Student: The target is a DUF4176 domain-containing protein from Bacillaceae, or possibly one domain of it: MSNTLLPIGSVVKILNVRKIVMIYGRNQLQTSSQKRYDYVSVPYPEGNINENYNLFFNHDMIEEVLFEGYQTQEEKALQETFKG

The starting design is a minibinder of 94 residues: ERLEAAREALRFLLQFFEDDPEAEKFLQEIQGAEGSAEKVRKLIEKYFPEPLRHFVLNLFAAGVGGDDEDIDDETLVEAFKEFVEAAKEYLAEQ

The two are predicted to dock like this:
């Protein structure tokens, strides 16, 4: 099954960037820009430093999934609401 | 104060570079962009892909982009002075 969004807790490498991040949220509205992004993330391994270090990006920026977060039927059901 | 915040943000941004020569070029170009919002914005475009540019701009402006307002050029130029100083310090220590 093709899944367009990764579960929270996934750790990814972004294209052309050495720093890796952990996905903290999906289908997120960044209020400062009024843009919707597939993901909001925190730095790995630092975690949540403060909001200035939260990174919003879309799935097409992901070069590699280093760790895929926990998958459940509840997560899969939530994913279907994003396609909508 | 603001210089310390700039030092921390700069060290964090340096983790984004895959090699040291590119990171050193970035640090030197920070110094060359002092006083010009246009050069600062072009510097961001040069080193960071589009989805990261808003993030980097906010760090240069000490988090002002956390509200609903865009960062104006005057605010950016003033905040960026701290990053110029941080870059000079970092290069001097290397």

How does it sit?

Tutor: Mainly on its first and fourth helices. From the first, Phe12 lies against the target's Lys19, Pro43 and Tyr53, while Gln15 and Phe16 form backbone hydrogen bonds with target Lys19 and Arg18. From the fourth, Pro51, Leu52, Phe55 and Leu59 cover the target's Met61 and its stretch from Asn52 to Leu55. Every structure and effect here is computed, and none has been confirmed by experiment.

Student: What happens with Gln28 to Arg, Asp67 to Ser and Thr75 to Asp?

Tutor: Only Asp67, in a loop, reaches the target, grazing its Ser32. The modelled interaction stays about the same, so the starting design is kept. None of the new residues makes a lasting contact, which probably explains it.

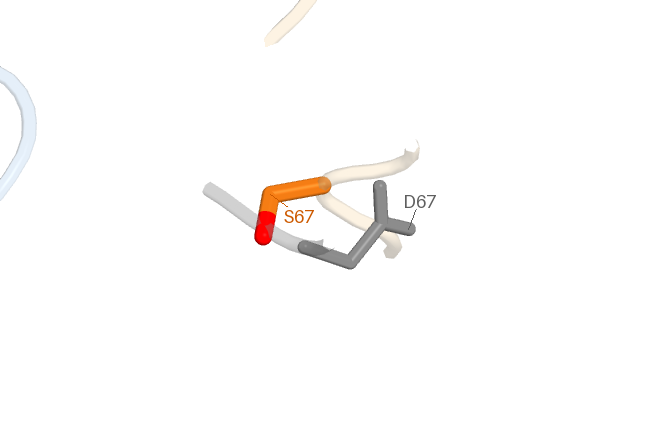
Asp67 to Ser, with the old side chain gray and the new one orange; target residues, blue in these close-ups, are too distant to appear here. Throughout, dashed lines are the polar contacts of just the one model drawn; the text goes by what most predictions agree on, which may be fewer bonds.

Student: And Phe17 to Ile, Leu52 to Gly and His54 to Arg?

Tutor: Leu52 rests on target Leu55, Phe17 brushes target Arg18, and His54 skims target Gln30, Ser32 and Ser33. This variant is predicted to destabilize the complex, and it has no reliable placement. Glycine removes a hydrophobic side chain and tends to loosen helices, so it is a plausible culprit, though not an isolated one.

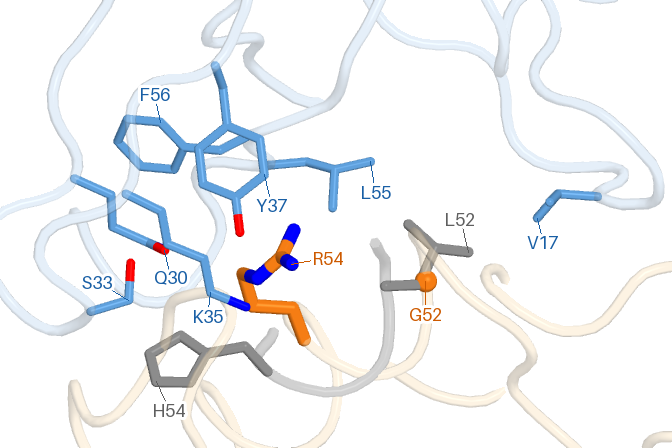
His54 to Arg and Leu52 to Gly, overlaid on the earlier pose near target Gln30, Tyr37 and Leu55.

Student: What about Phe17 to Asp, Gly65 to Asp and Asp67 to Asn?

Tutor: All are loop positions, with only faint contact from Phe17 to target Arg18 and from Asp67 to target Ser32. The modelled interaction gets much weaker, and the binder's position becomes uncertain. Such light contacts don't explain that; perhaps Phe17 or Gly65 supports the binder's own shape.

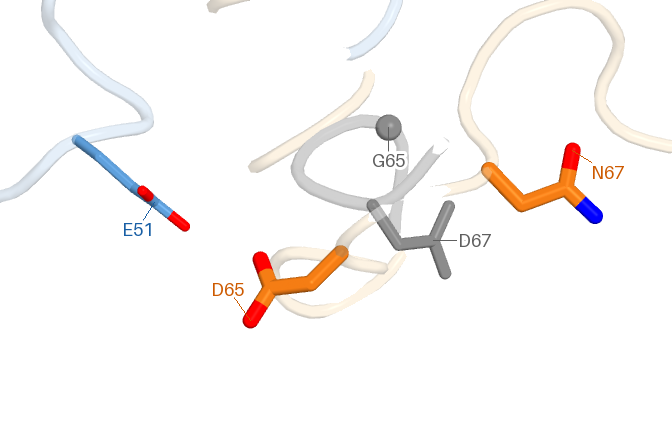
Asp67 to Asn and Gly65 to Asp, overlaid on the earlier pose near target Glu51.

Student: How do Glu18 to Arg, His54 to Gln and Asp70 to Asn fare?

Tutor: Glu18 forms a salt bridge with target Lys13 and leans on target Arg18. His54 skims the target around Gln30, and Asp70 has no stable partner. Together the mutations are predicted to stabilize the complex, giving the best design so far. The binder's Arg18 now pairs backbone to backbone with target Asn16, and Phe17 does so with target Arg18, replacing Phe16. Gln54 settles against target Gln30 and Ser32, and Pro51 reaches target Tyr37. Better backbone pairing may outweigh the lost salt bridge.

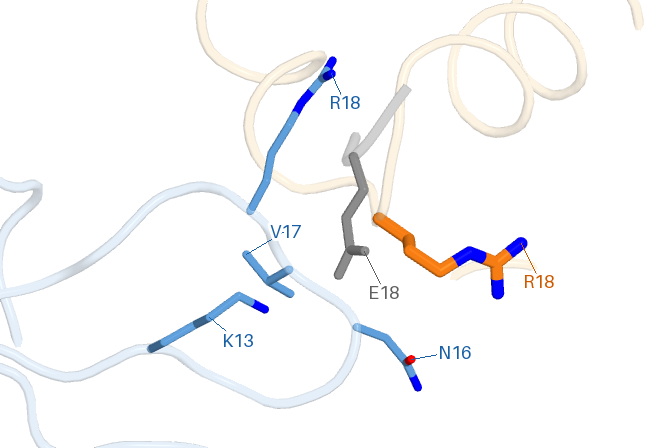
Glu18 to Arg, beside target Lys13, Asn16, Val17 and Arg18.

Student: From there, what of Ala5 to Ile, Phe17 to Val and Arg18 to Glu?

Tutor: Ala5 is off the interface, and the other two make the backbone bonds just described. The modelled interaction gets weaker. Both bonds disappear, and Glu18 only grazes target Arg18. Side chains can influence how a loop lies, which may be how these mutations undo the pairing.

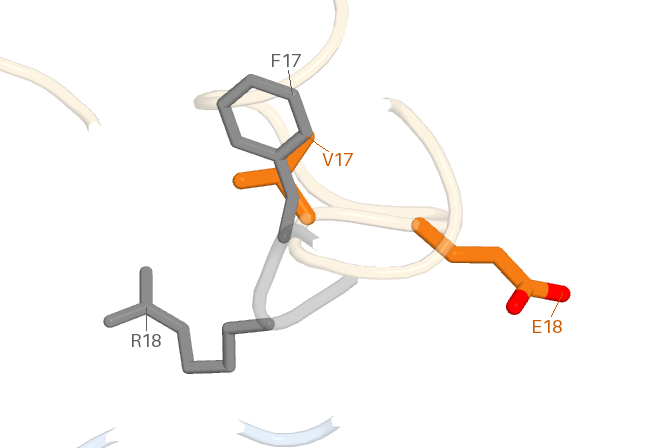
Phe17 to Val and Arg18 to Glu, with the old binder overlaid on the new pose and no target residue near enough to draw.

Student: Suppose we take Phe16 to Val, Asp67 to Lys and Asp68 to Ala?

Tutor: Phe16 lies against target Val17 and Lys19, Asp67 brushes target Asn52, and Asp68 sits close to the like charge of target Glu51. The modelled interaction gets stronger, and this becomes the best design so far. Ala68 nestles against target Asn52 and hydrogen-bonds to it through its backbone. Val16 makes little contact, but Phe12 extends to target Glu46 and Ile49. Relief of charge repulsion is a likely contributor.

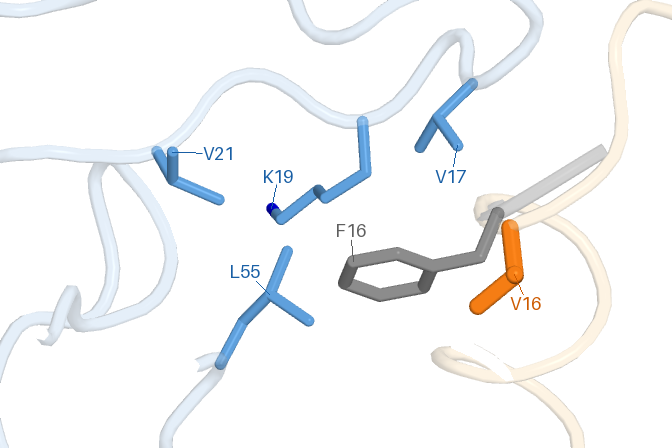
Phe16 to Val, near target Val17, Lys19, Val21 and Leu55.

Student: What do Leu14 to Lys, Gln54 to Met and Ala68 to Pro do?

Tutor: Leu14's backbone bonds to target Arg18, Gln54 now only skims target Gln30 and Ser32, and Ala68 holds target Asn52. The prediction is a less stable complex. Lys14 and Met54 keep the old contacts, but Pro68 lies against target Glu51 and loses the bond to Asn52. Proline lacks an amide hydrogen and restricts the backbone, which could be why. Pro51 also leaves target Phe56 and Phe57.

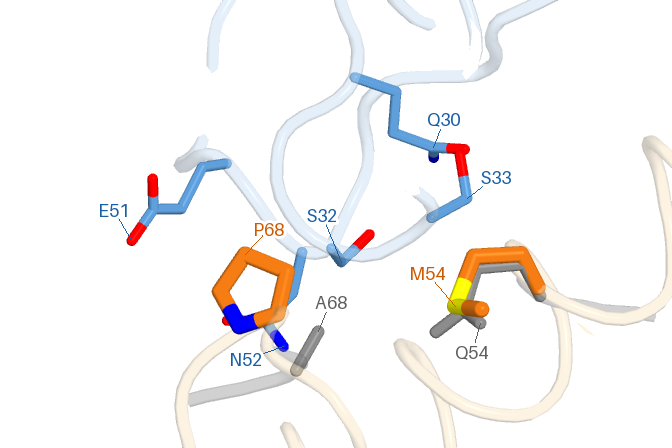
Ala68 to Pro and Gln54 to Met, near target Gln30, Ser32, Glu51 and Asn52.

Student: And Arg18 to Thr, Asp19 to His and Asn70 to Gly?

Tutor: The binder's Arg18 pairs with the backbone of target Asn16, while Asp19 and Asn70 graze target Arg18 and Ser32. The modelled interaction weakens. Thr18 makes hydrogen bonds of its own to target Asn16 and Arg18, but Phe17's backbone pairing is lost. The new bonds seem a poor substitute.

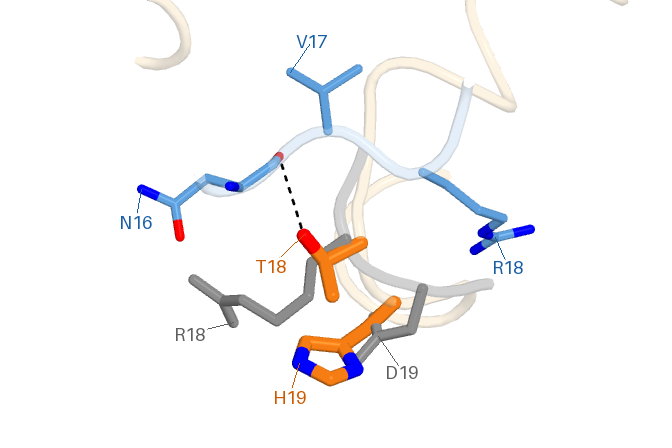
Arg18 to Thr and Asp19 to His, beside target Asn16, Val17 and Arg18.

Student: How about Glu22 to Val with Ala62 to Asp?

Tutor: Glu22 has no lasting target contact; Ala62, on the fourth helix, sits against target Asn52 and Tyr53. The pair is predicted to destabilize the complex greatly, leaving no trustworthy pose. Either mutation, or their combination, could be responsible, and the contacts can't settle which.

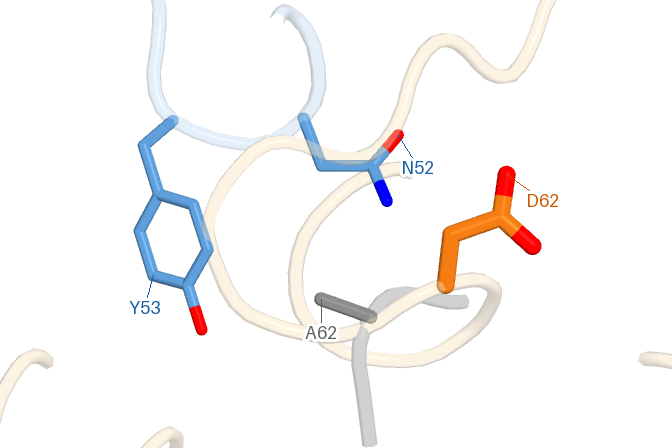
Ala62 to Asp, overlaid on the earlier pose beside target Asn52 and Tyr53.

Student: What follows from Arg11 to Tyr, Leu59 to Tyr and Ala68 to Asn?

Tutor: Arg11 has no steady partner, Leu59 presses on target Tyr53, and Ala68 on target Asn52. The modelled interaction becomes far weaker, with the placement in doubt. Larger, more polar side chains at 59 and 68 may not fit these close quarters.

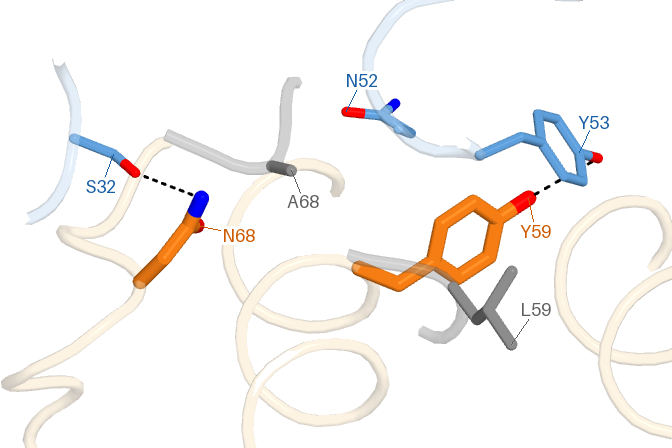
Leu59 to Tyr and Ala68 to Asn, near target Ser32, Asn52 and Tyr53.

Student: And Arg11 to His, Phe12 to Tyr and Glu69 to Leu?

Tutor: Glu69 just reaches target Ser32, whereas Phe12 is surrounded by target Lys19, Pro43, Glu46, Ile49 and Tyr53. A large destabilization is predicted, and no dependable pose emerges. Tyrosine's hydroxyl might crowd that pocket or lack a partner there, although Arg11 has now changed in two unfavorable variants as well.

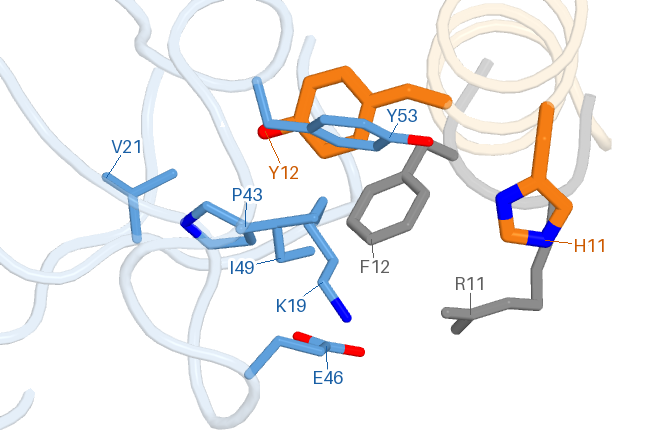
Phe12 to Tyr and Arg11 to His, with target Lys19, Pro43, Glu46, Ile49 and Tyr53.

Student: What about Gln15 to Lys, Asp19 to Glu and Phe55 to His?

Tutor: Gln15 pairs with the backbone of target Arg18 and Lys19, Asp19 brushes that arginine, and Phe55 covers target Tyr53, Asn54 and Leu55. The modelled interaction gets much weaker, and the binder shifts. Lys15 loses the pairing, and Phe12 leaves target Glu46 and Ile49. His55 keeps target Leu55 and bonds to the backbone of target Asn52, but gives up Tyr53 and Asn54. Disturbing both helices probably costs more than that bond returns.

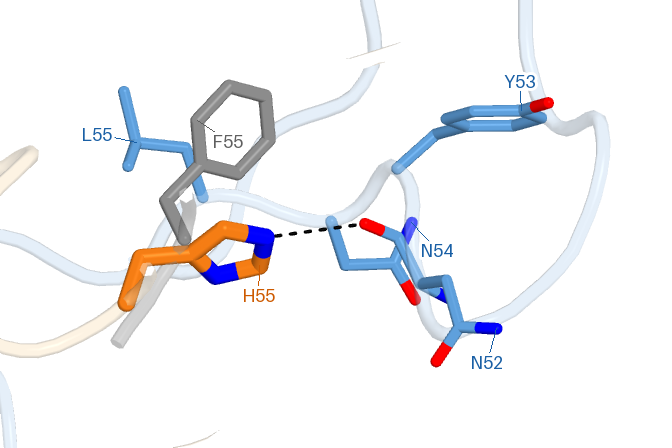
Phe55 to His, beside target Asn52, Tyr53, Asn54 and Leu55.

Student: How does Ala9 to Lys with Leu59 to Glu turn out?

Tutor: Both face target Tyr53, Ala9 lightly and Leu59 closely. They are predicted to destabilize the complex severely, and the pose is unresolved. Burying charges beside that ring is probably costly, and neither replacement for Leu59 has offered a purely hydrophobic side chain.

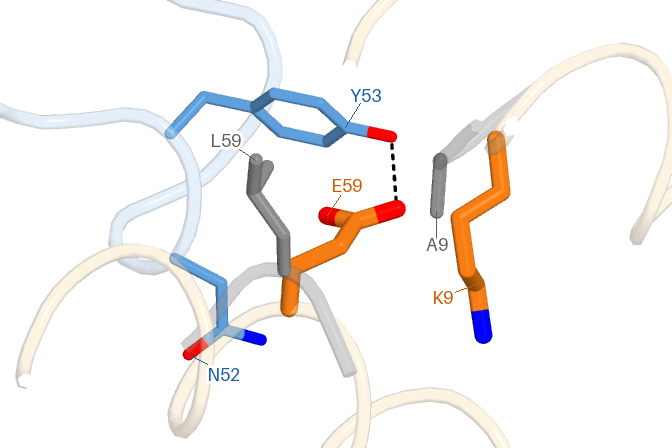
Leu59 to Glu and Ala9 to Lys, near target Asn52 and Tyr53.

Student: And Phe12 to Leu, Asp19 to Glu and Phe55 to Tyr?

Tutor: Phe12 fills its pocket, Asp19 grazes target Arg18, and Phe55 spans target Tyr53 to Leu55. Here the modelled interaction is weaker. Glu19 and Tyr55 keep the old contacts, but Leu12 retains only target Tyr53, suggesting that leucine underfills the pocket. Phe17's backbone pairing also changes, and Arg11 approaches the like charge of target Lys19.

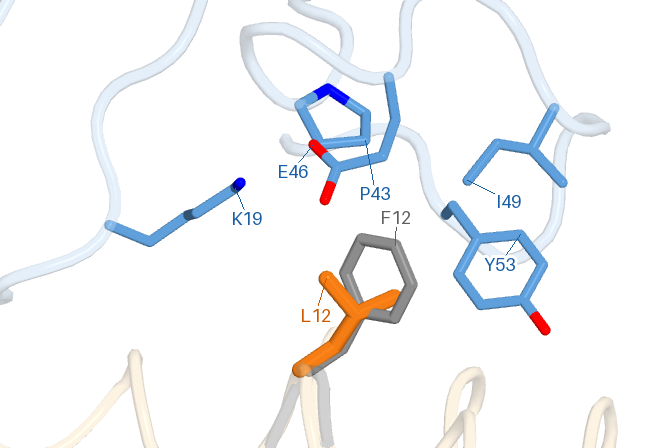
Phe12 to Leu, among target Lys19, Pro43, Glu46, Ile49 and Tyr53.

Student: What happens with Gly66 to Lys and Glu69 to Gly?

Tutor: Gly66's backbone bonds to target Asn52, and Glu69 grazes target Ser32. This pair is predicted to stabilize the complex and is carried forward as the best design so far. Both positions keep their contacts, while Asn58 gains a backbone bond to target Asn52 and Ala68 loses one. The contacts explain little, but a less negative loop may suit nearby target Glu51.

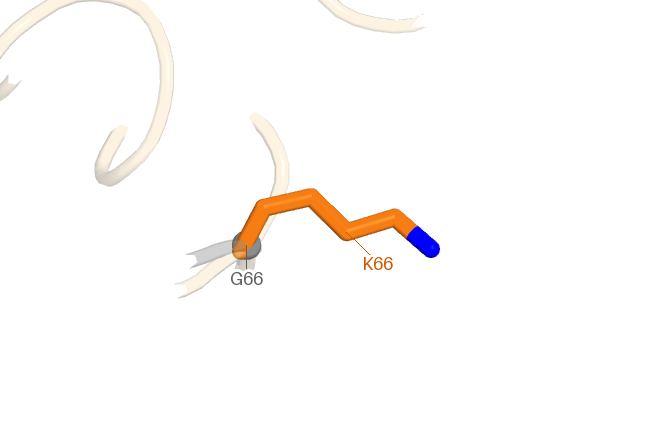
Gly66 to Lys, with no target residue close enough to draw.

Student: And Glu8 to Phe, Ala62 to Asp and Phe80 to Ala?

Tutor: Glu8 brushes target Tyr53, Ala62 sits against target Asn52 and Tyr53, and Phe80 is away from the interface. The modelled interaction gets stronger, so these mutations are kept. Phe8 lies against target Ile49 and Tyr53, plausibly extending the hydrophobic patch. Asp62 keeps alanine's contacts and adds a hydrogen bond to Tyr53, and Ala68 regains its bond to Asn52. Aspartate can therefore fit at 62; the earlier loss may reflect Glu22 to Val or the different surroundings.

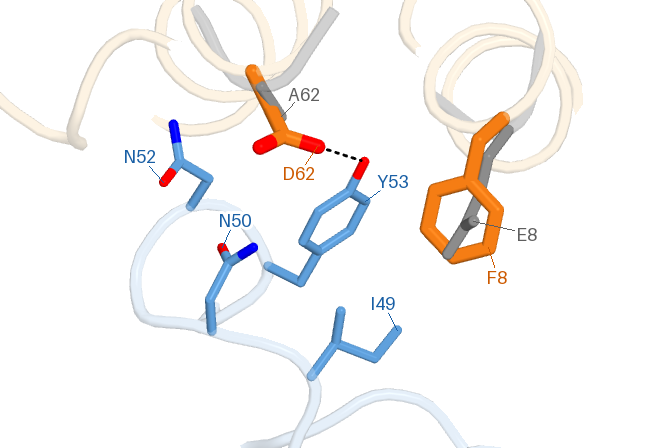
Ala62 to Asp and Glu8 to Phe, near target Ile49, Asn50, Asn52 and Tyr53.

Student: Which design is best overall?

Tutor: That one, with a confidently modelled interface and a predicted interaction far stronger than at the start: ERLEAARFALRFLLQVFRDDPEAEKFLQEIQGAEGSAEKVRKLIEKYFPEPLRQFVLNLFADGVGKKAGNIDDETLVEAAKEFVEAAKEYLAEQ

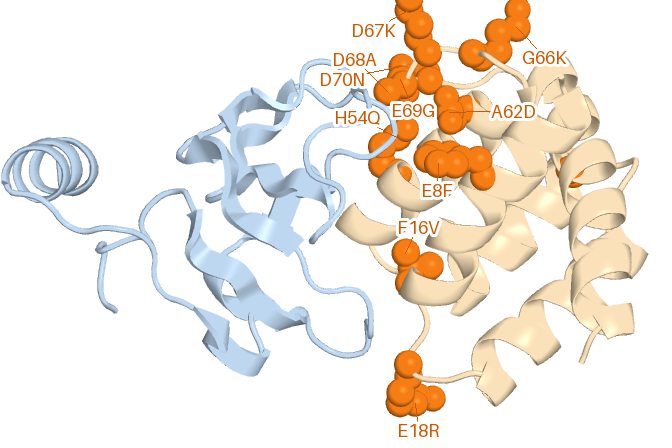
The final complex, with the target pale blue, the binder pale orange and side chains that differ from the start as orange spheres.

Student: So what does this target want from a binder?

Tutor: The predictions favor hydrophobic cover around target Tyr53, from Phe8, Phe12, Phe55 and Leu59, with Asp62 supplying a hydrogen bond. Pro51 and Leu52 continue that cover over target Leu55, Phe56, Phe57 and Met61. Binder positions 14, 15, 17 and 18 should present their backbone to the target's stretch from Asn16 to Lys19, and Asn58, Lys66 and a small Ala68 should present theirs to target Asn52.

They disfavor an acidic loop beside target Glu51, replacing Phe12, polar residues at 59, histidine at 55, glycine at 52, proline or asparagine at 68, and changes that disturb the backbone pairing. Since the mutations came in groups, each of these preferences remains an inference.